The target is a BLUF domain-containing protein from an unclassified Maritimibacter.

Target sequence: MLKPGPGIRAICPRHISANGIVLDIQVVYISLALHPMGHPSDQEILQQSDARCRALGMTGFLFRTGRYFVQVLEGTARDVWTVMTAIRRDPRHDILREWPPVLAPQRTFDGWSMGYGPLDRDGVLFMLSKNCPFDTPRDALVDQLLRISASQN

Starting minibinder sequence: MIKILEKILEIFENENENIDIEEKITFVEYWAEIIEKALNDPDTKRFYKLLKKIIKKLKEKKKK

The predicted pose of the binder on its target:
């Protein structure tokens, strides 16, 4: 279940830069993995992503399901932009859909983790049913990933 | 589309939190990049032009 809407929320610590308070955002993407689920590259991706997220204080969830990766990533706008640029260039997958960023003044995920599960055919078809980034069931996908993350961690 | 623009304008106008101007610029540039790839429809083109104006205003504030 998603946290309550964007109304008043408990104050969470934010990073402060030399030029003011940072802007936390959330992004979501779906990609087609180069290798089958269980290939050694999955563990390499986990280790590299965990180290990067720990270093930058990013949170989220990376879900491997059948032929796909689905990820939610949360952090400052600049850190998310930098990491997503690297993710788009990574030859171990091809991005099929990337949603525009949304504000995340209170993060959805407590930390960063990775999970595995069977292909949810209806979920995948739902995620790929639109080509327009503005008409997307983004919130439902994030909610599903949060439930999966909670059940596996 | 209108709800998305309202959220972006909220970020642009949120002077009470002293949000780092580079963070605002990055967020709007990220939006513009995603939208640029979908420029085949008139509403999307209009929205893209509005985002570019917001970026210009934010960069003017950065320079003071």
């Amino acid at each position: 279940m998603l946290k309550p809407g964007p109304g008043i929320r408990a104050i969470c610590p934010r990073h402060i830069s030399a030029n003011g308070i940072v802007l936390d955002i959330q992004v979501v993407y779906i990609s087609l993995a180069l290798h089958p689920m269980g290939h050694p590259s999955d563990q390499e991706i986990l280790q590299q992503s965990d180290a990067r997220c720990r270093a930058l204080g990013m949170t989220g969830f990376l879900f491997r399901t059948g032929r796909y990766f689905v990820q939610v990533l949360e952090g400052t706008a600049r850190d998310v932009w930098t990491v997503m640029t690297a993710i788009r260039r990574d030859p171990r997958h091809d991005i099929l859909r990337e949603w525009p960023p949304v504000l995340a003044p209170q993060r959805t995920f407590d930390g960063w983790s990775m999970g595995y599960g069977p292909l949810d055919r209806d979920g995948v078809l739902f995620m790929l049913s639109k080509n327009c980034p503005f008409d997307t069931p983004r919130d439902a996908l994030v909610d599903q990933l949060l439930r999966i993350s909670a059940s596996q961690n | 589309m209108i709800k998305i623009l309202e959220k972006i304008l909220e970020i642009f106008e949120n002077e009470n939190e002293n949000i780092d101007i580079e963070e605002k610029i990055t967020f709007v540039e990220y939006w513009a990049e995603i939208i640029e790839k979908a420029l085949n429809d008139p509403d999307t083109k209009r929205f893209y032009k509005l985002l570019k104006k917001i970026i210009k205003k934010l960069k003017e504030k950065k320079k003071k």

All structures, and all gains, losses and ties in binding, are computed estimates rather than measurements.

## Trial 1: I4L

For I4L, the predicted call was weaker binding than the parent sequence, at this point the starting design. Binder I4, in helix 1, had no consistent contact with the target, yet the leucine variant could not be placed reliably. The contacts did not explain the loss.

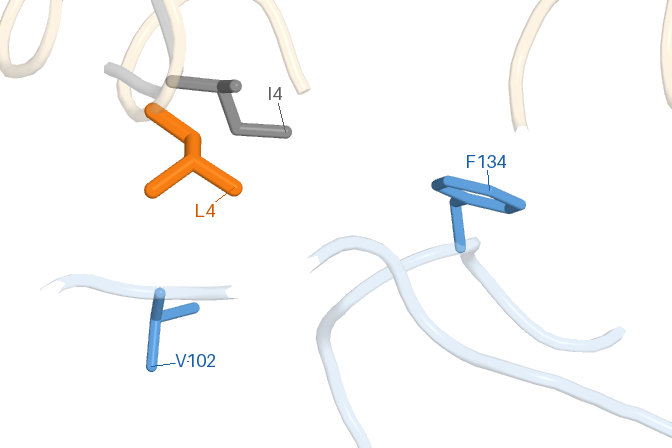
I4L with target V102 and F134, showing the old side chain in gray, the new one in orange and target residues in blue. The close-ups each come from a single predicted structure, whose polar contacts are dashed; only those that persist from model to model count as bonds in the text.

## Trial 2: E22R

With E22R, the binder likely ranked below the parent sequence. Binder E22, in helix 2, had rested against target R78, and the variant had no dependable binding pose. Placing one arginine beside another may have introduced charge repulsion.

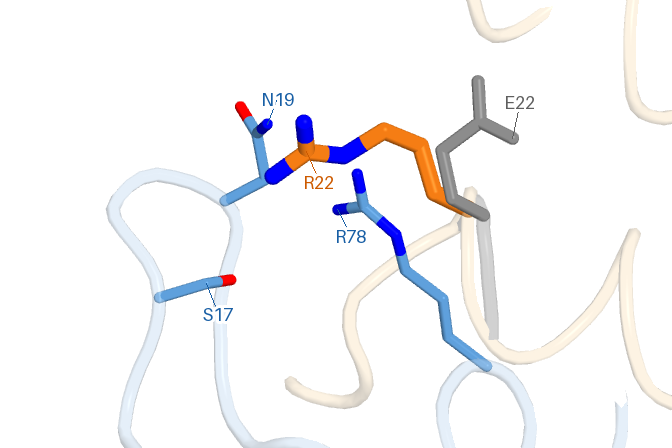
E22R with target S17, N19 and R78.

## Trial 3: E23R/T26E/Y30L

E23R/T26E/Y30L in helix 2 was predicted to strongly disfavor binding, and the placement became uncertain. Binder E23 had formed a salt bridge with target R78 and hydrogen bonds to the backbone of target L23, A77 and R78. Binder T26 had touched target A77, R78 and W81. Binder Y30 had lain against target I25, V27, W81, M84 and P101, hydrogen bonding to R88 and E98. The charge reversal, the added acid and the lost phenol ring could each have contributed.

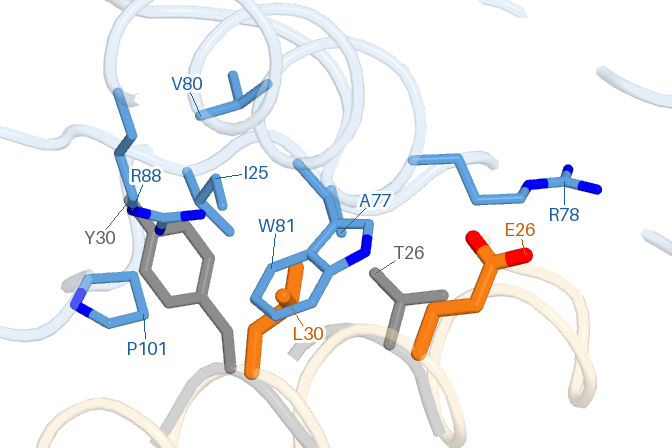
Y30L and T26E, laid onto the earlier design's pose, with target I25, A77, R78, W81, R88 and P101.

## Trial 4: E23M

The call for E23M was much weaker predicted binding, with no reliable pose. Methionine offered length for packing but no carboxylate to pair with target R78 or accept hydrogen bonds from the nearby backbone. This single change suggested that the polar interactions of binder E23 were important.

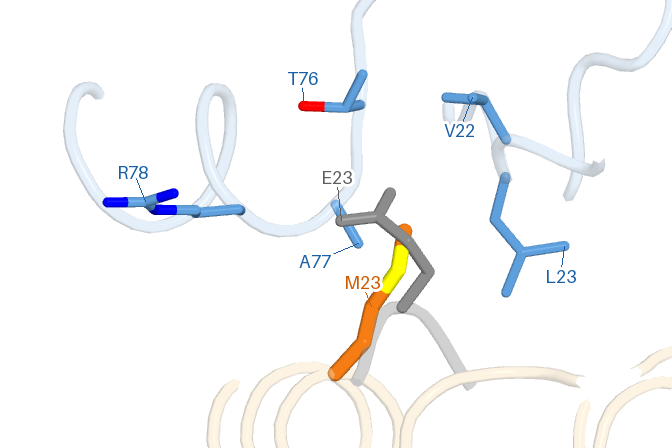
E23M with target V22, L23, T76, A77 and R78.

## Trial 5: F27S/Y30P/E33Q

With F27S/Y30P/E33Q, the binder likely ranked far below the parent sequence, and its position on the target was unresolved. Binder F27 had covered a hydrophobic patch of target L23, I25, P101, V102 and L103, while binder E33 had touched target W81. Losing the rings at binder 27 and 30 probably stripped away central packing, and proline may have distorted helix 2, though no change was isolated.

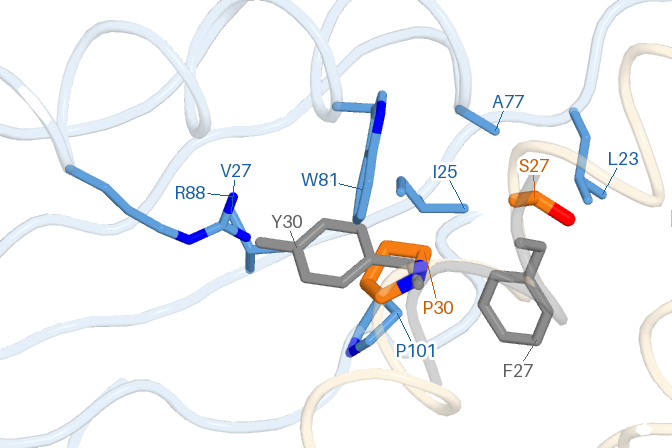
Y30P and F27S, laid onto the earlier design's pose, with target L23, I25, V27, W81, R88 and P101.

## Trial 6: N18G

N18G, in the binder loop before helix 2, was predicted to disfavor binding. Binder N18 had made a backbone-to-backbone hydrogen bond with target I21, and the variant could not be docked with confidence. Glycine can make the same bond, so the contacts gave no clear explanation.

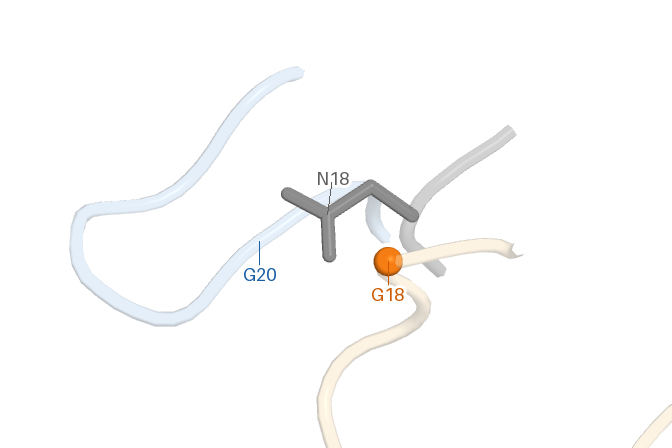
N18G with target G20.

## Trial 7: A38Y

For A38Y, the call was much improved predicted binding, and the variant became the parent sequence. Binder A38, in the loop after helix 2, had made no lasting contact, whereas tyrosine reached target C132 and P133. Aromatic rings pack well against proline, and this probably anchored that end of the interface. Binder F12 also met target L23. The gain came even though binder D20 and E23 lost their salt bridges to target R78, and binder E22 no longer touched it.

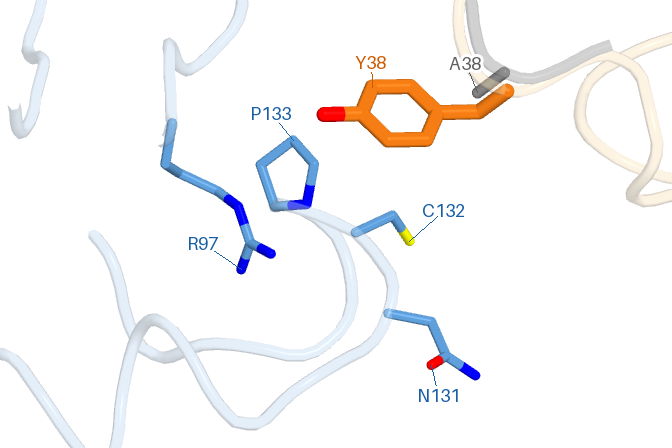
A38Y with target R97, N131, C132 and P133.

## Trial 8: F12M/E23D/Y38K

With F12M/E23D/Y38K, the binder likely ranked below the parent sequence. Binder M12 lost the contact with target L23, and binder K38 only grazed target P133. Binder D23 kept a backbone hydrogen bond to target L23, lost the one to A77 and formed a salt bridge with R78. Loss of aromatic packing was a plausible cause, but the changes could not be separated.

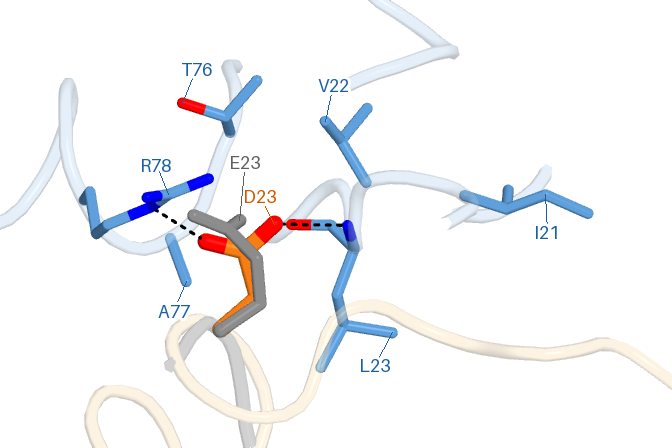
E23D with target I21, V22, L23, T76, A77 and R78.

## Trial 9: D20N

D20N, in the binder loop before helix 2, was predicted to disfavor binding. Asparagine kept the backbone hydrogen bond with target I21 and the contact with N19, but lost the hydrogen bond to target S17 and the packing against G20. The charged carboxylate was probably the better partner for serine, particularly with target R78 nearby.

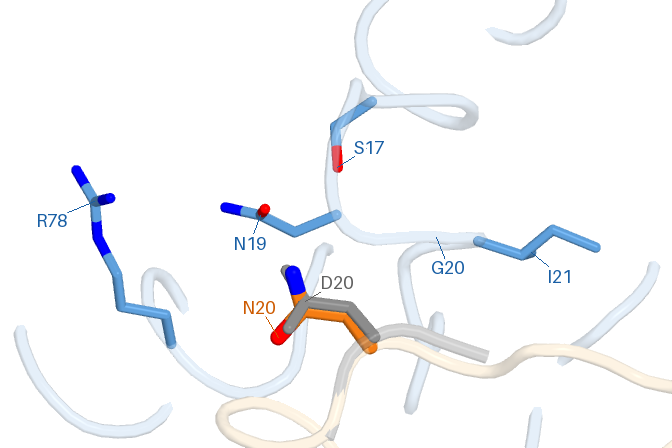
D20N with target S17, N19, G20, I21 and R78.

## Trial 10: Y38M

The call for Y38M was much weaker predicted binding. Binder Y38 had rested on target C132 and P133, and with methionine no trustworthy pose emerged. Together with the alanine and lysine versions, this suggested that the site rewarded a broad, rigid ring more than a flexible chain, even a hydrophobic one.

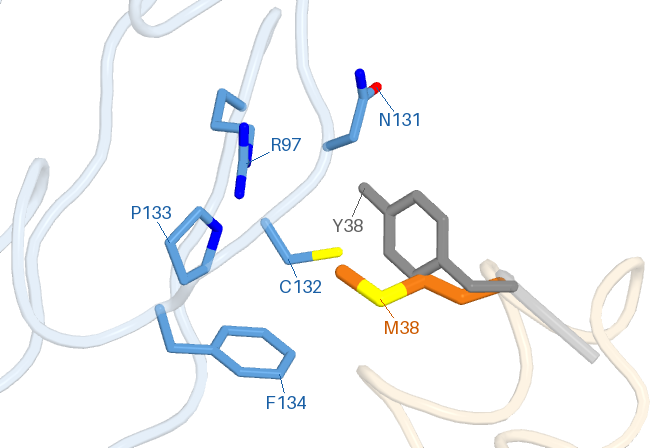
Y38M with target R97, N131, C132, P133 and F134.

## Trial 11: E33Y

With E33Y, the binder likely ranked above the parent sequence, and the change was carried forward. Binder E33, in helix 2, had formed a salt bridge with target R88 in the parent. Tyrosine hydrogen bonded to that arginine and packed against both it and target W81, so it probably added buried surface while keeping a polar link. Binder D20 and E22 regained their contacts with target R78, although binder Y30 lost its contact with target M84 and its hydrogen bond to E98.

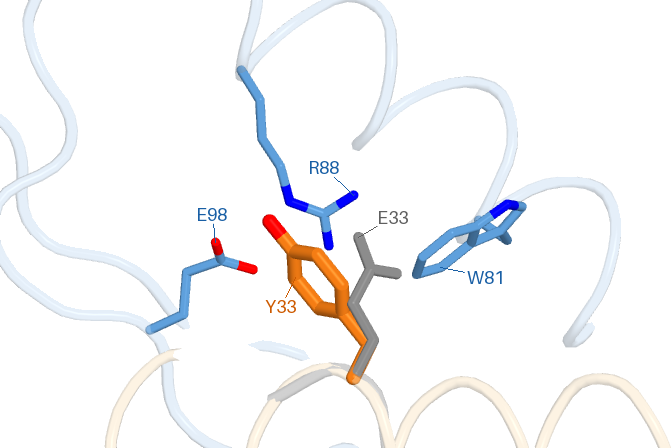
E33Y with target W81, R88 and E98.

## Trial 12: F27M

F27M, in helix 2, was predicted to strongly disfavor binding. Methionine still touched target I25, P101 and L103, but no longer reached L23 or V102. Binder I11 also lost target L103, and binder D20 and E22 lost their interactions with target R78. The narrower side chain apparently filled the hydrophobic patch less well than the phenyl ring.

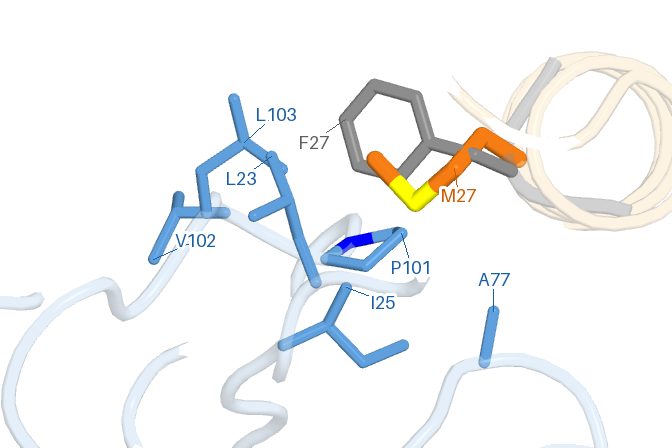
F27M with target L23, I25, A77, P101, V102 and L103.

## Trial 13: E23P/K37S/L39R

For E23P/K37S/L39R, the call was much weaker predicted binding. Binder P23 only touched target L23, giving up the glutamate's backbone hydrogen bonds and salt bridge to R78. Binder S37 lost a marginal contact with target E98, and binder R39 lost the leucine's packing on target P133 and F134. The hydrogen bonds from binder N18 to target I21 and from binder D20 to target S17 also disappeared. Both ends of the interface seemed to loosen, with no single change identifiable as the cause.

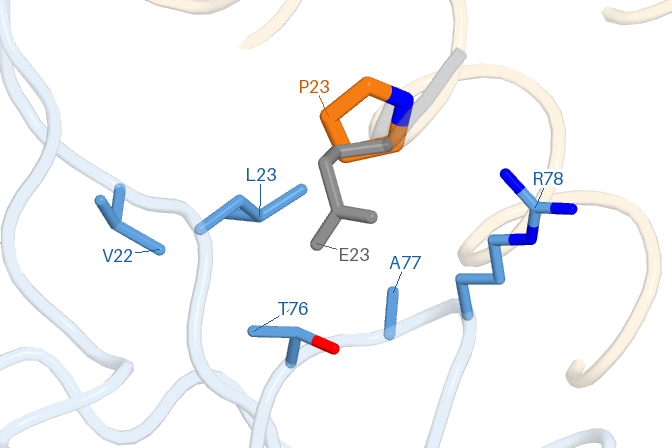
E23P with target V22, L23, T76, A77 and R78.

## Trial 14: N18G

With N18G, now on a background carrying Y33 and Y38, the binder likely ranked alongside the parent sequence, which was retained. Binder G18 kept the backbone hydrogen bond to target I21. In helix 1, binder I8 replaced I11 against target L103, and binder I4 left target F134. The contrast with trial 6 suggested that a better anchored interface could tolerate a more flexible loop.

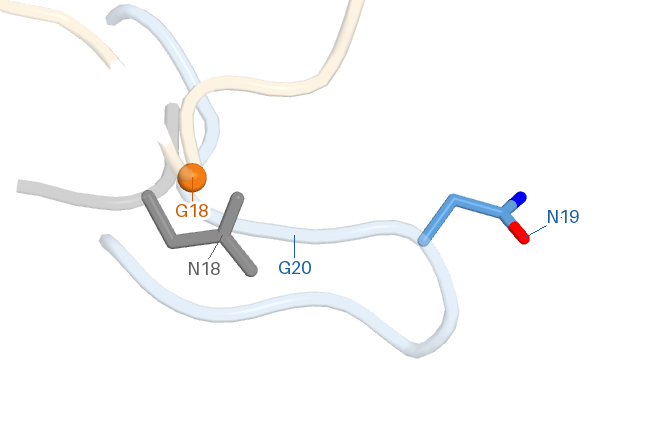
N18G with target N19 and G20.

## Trial 15: I19K/Y30L/Y33A

I19K/Y30L/Y33A was predicted to strongly disfavor binding and left the pose uncertain. Binder I19 had made a hydrophobic loop contact with target L23, and both binder tyrosines had packed against target W81 and hydrogen bonded to R88. Leucine and alanine could not supply those bonds, and lysine put a charge by a nonpolar partner. Any of these might have mattered.

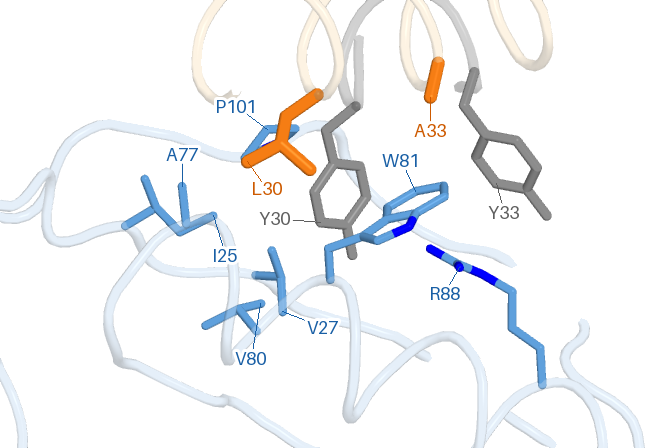
Y30L and Y33A, laid onto the earlier design's pose, with target I25, V27, W81, R88 and P101.

## Trial 16: N18G/E23D/I35F

The call for N18G/E23D/I35F was essentially unchanged predicted binding, and the parent sequence stayed. Binder G18 kept its bond to target I21, and binder F35, in helix 2, touched target F134 as isoleucine had. Binder D23 made fewer contacts than glutamate but preserved the salt bridge to target R78 and the hydrogen bond to the backbone of target L23. In this combination, a shorter acid appeared sufficient.

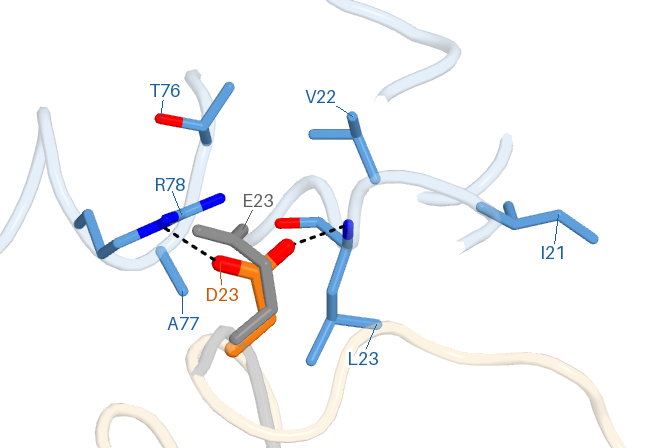
E23D with target I21, V22, L23, T76, A77 and R78.

## Trial 17: I35F

With I35F alone, the binder likely ranked level with the parent sequence, so the change was not kept. Both side chains packed against target F134, and the ring found no new partner. Elsewhere, binder M1 and I8 gained contacts while binder I4 and I11 lost theirs. Either hydrophobic residue seemed adequate at position 35.

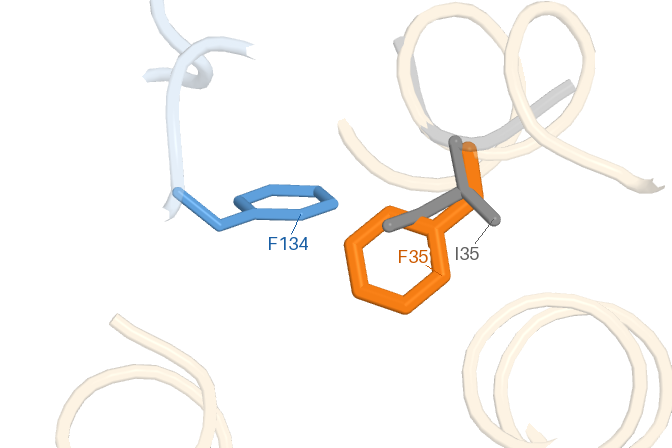
I35F with target F134.

## Trial 18: E17L/T26A/I35F

E17L/T26A/I35F was predicted to favor binding, and all three changes were kept. Binder L17, in the loop before helix 2, brushed target I11 as well as I21. Binder A26 still touched target A77 and R78 but no longer W81, and binder F35 stayed on target F134. Binder Y30 recovered its hydrogen bond to target E98. Since I35F alone had been neutral, the gain probably involved E17L, T26A or the combination. Alanine may have stabilized the helix or eased its fit, but the contacts did not settle this.

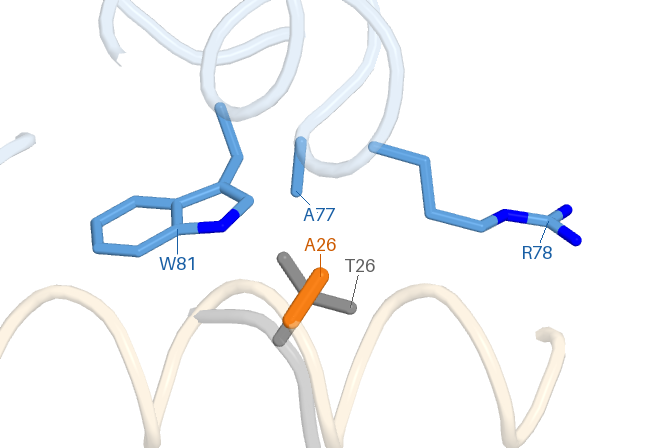
T26A with target A77, R78 and W81.

## Final design and target preferences

The best design came from trial 18 and carried E17L/T26A/E33Y/I35F/A38Y. It had a confidently modelled interface and was predicted to bind far better than the starting design.

Final sequence: MIKILEKILEIFENENLNIDIEEKIAFVEYWAYIFEKYLNDPDTKRFYKLLKKIIKKLKEKKKK

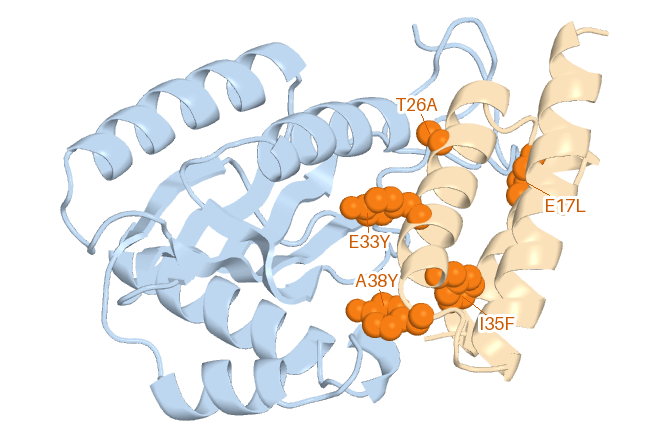
The whole final complex, with the target in pale blue, the binder in pale orange and side chains that differ from the start as orange spheres.

The predictions favored an aromatic face along binder helix 2 and the following loop. Single changes supported phenylalanine at binder 27 against the patch around target I25 and P101, tyrosine at 33 against target W81 and R88, and tyrosine at 38 against target C132 and P133. Binder Y30 combined packing with hydrogen bonds to target R88 and E98, although it was only replaced alongside other changes. Binder W31 and I34 covered target P100 and its neighbors but were never varied.

Near target S17, R78 and the backbone around A77, the predictions favored acids: aspartate at binder 20, glutamate over arginine at 22, and glutamate at 23, where aspartate was tolerated in one combination. Binder 35 accepted isoleucine or phenylalanine against target F134, alanine fitted at 26, and binder 18 bonded to target I21 through its backbone, tolerating glycine only in the later background.

The predictions argued against removing the negative charge at binder 20 or 23, placing a positive charge beside target R78, and exchanging the rings at binder 27 or 38 for flexible chains. Both variants with proline in helix 2 also had much weaker predicted binding, though each carried other changes.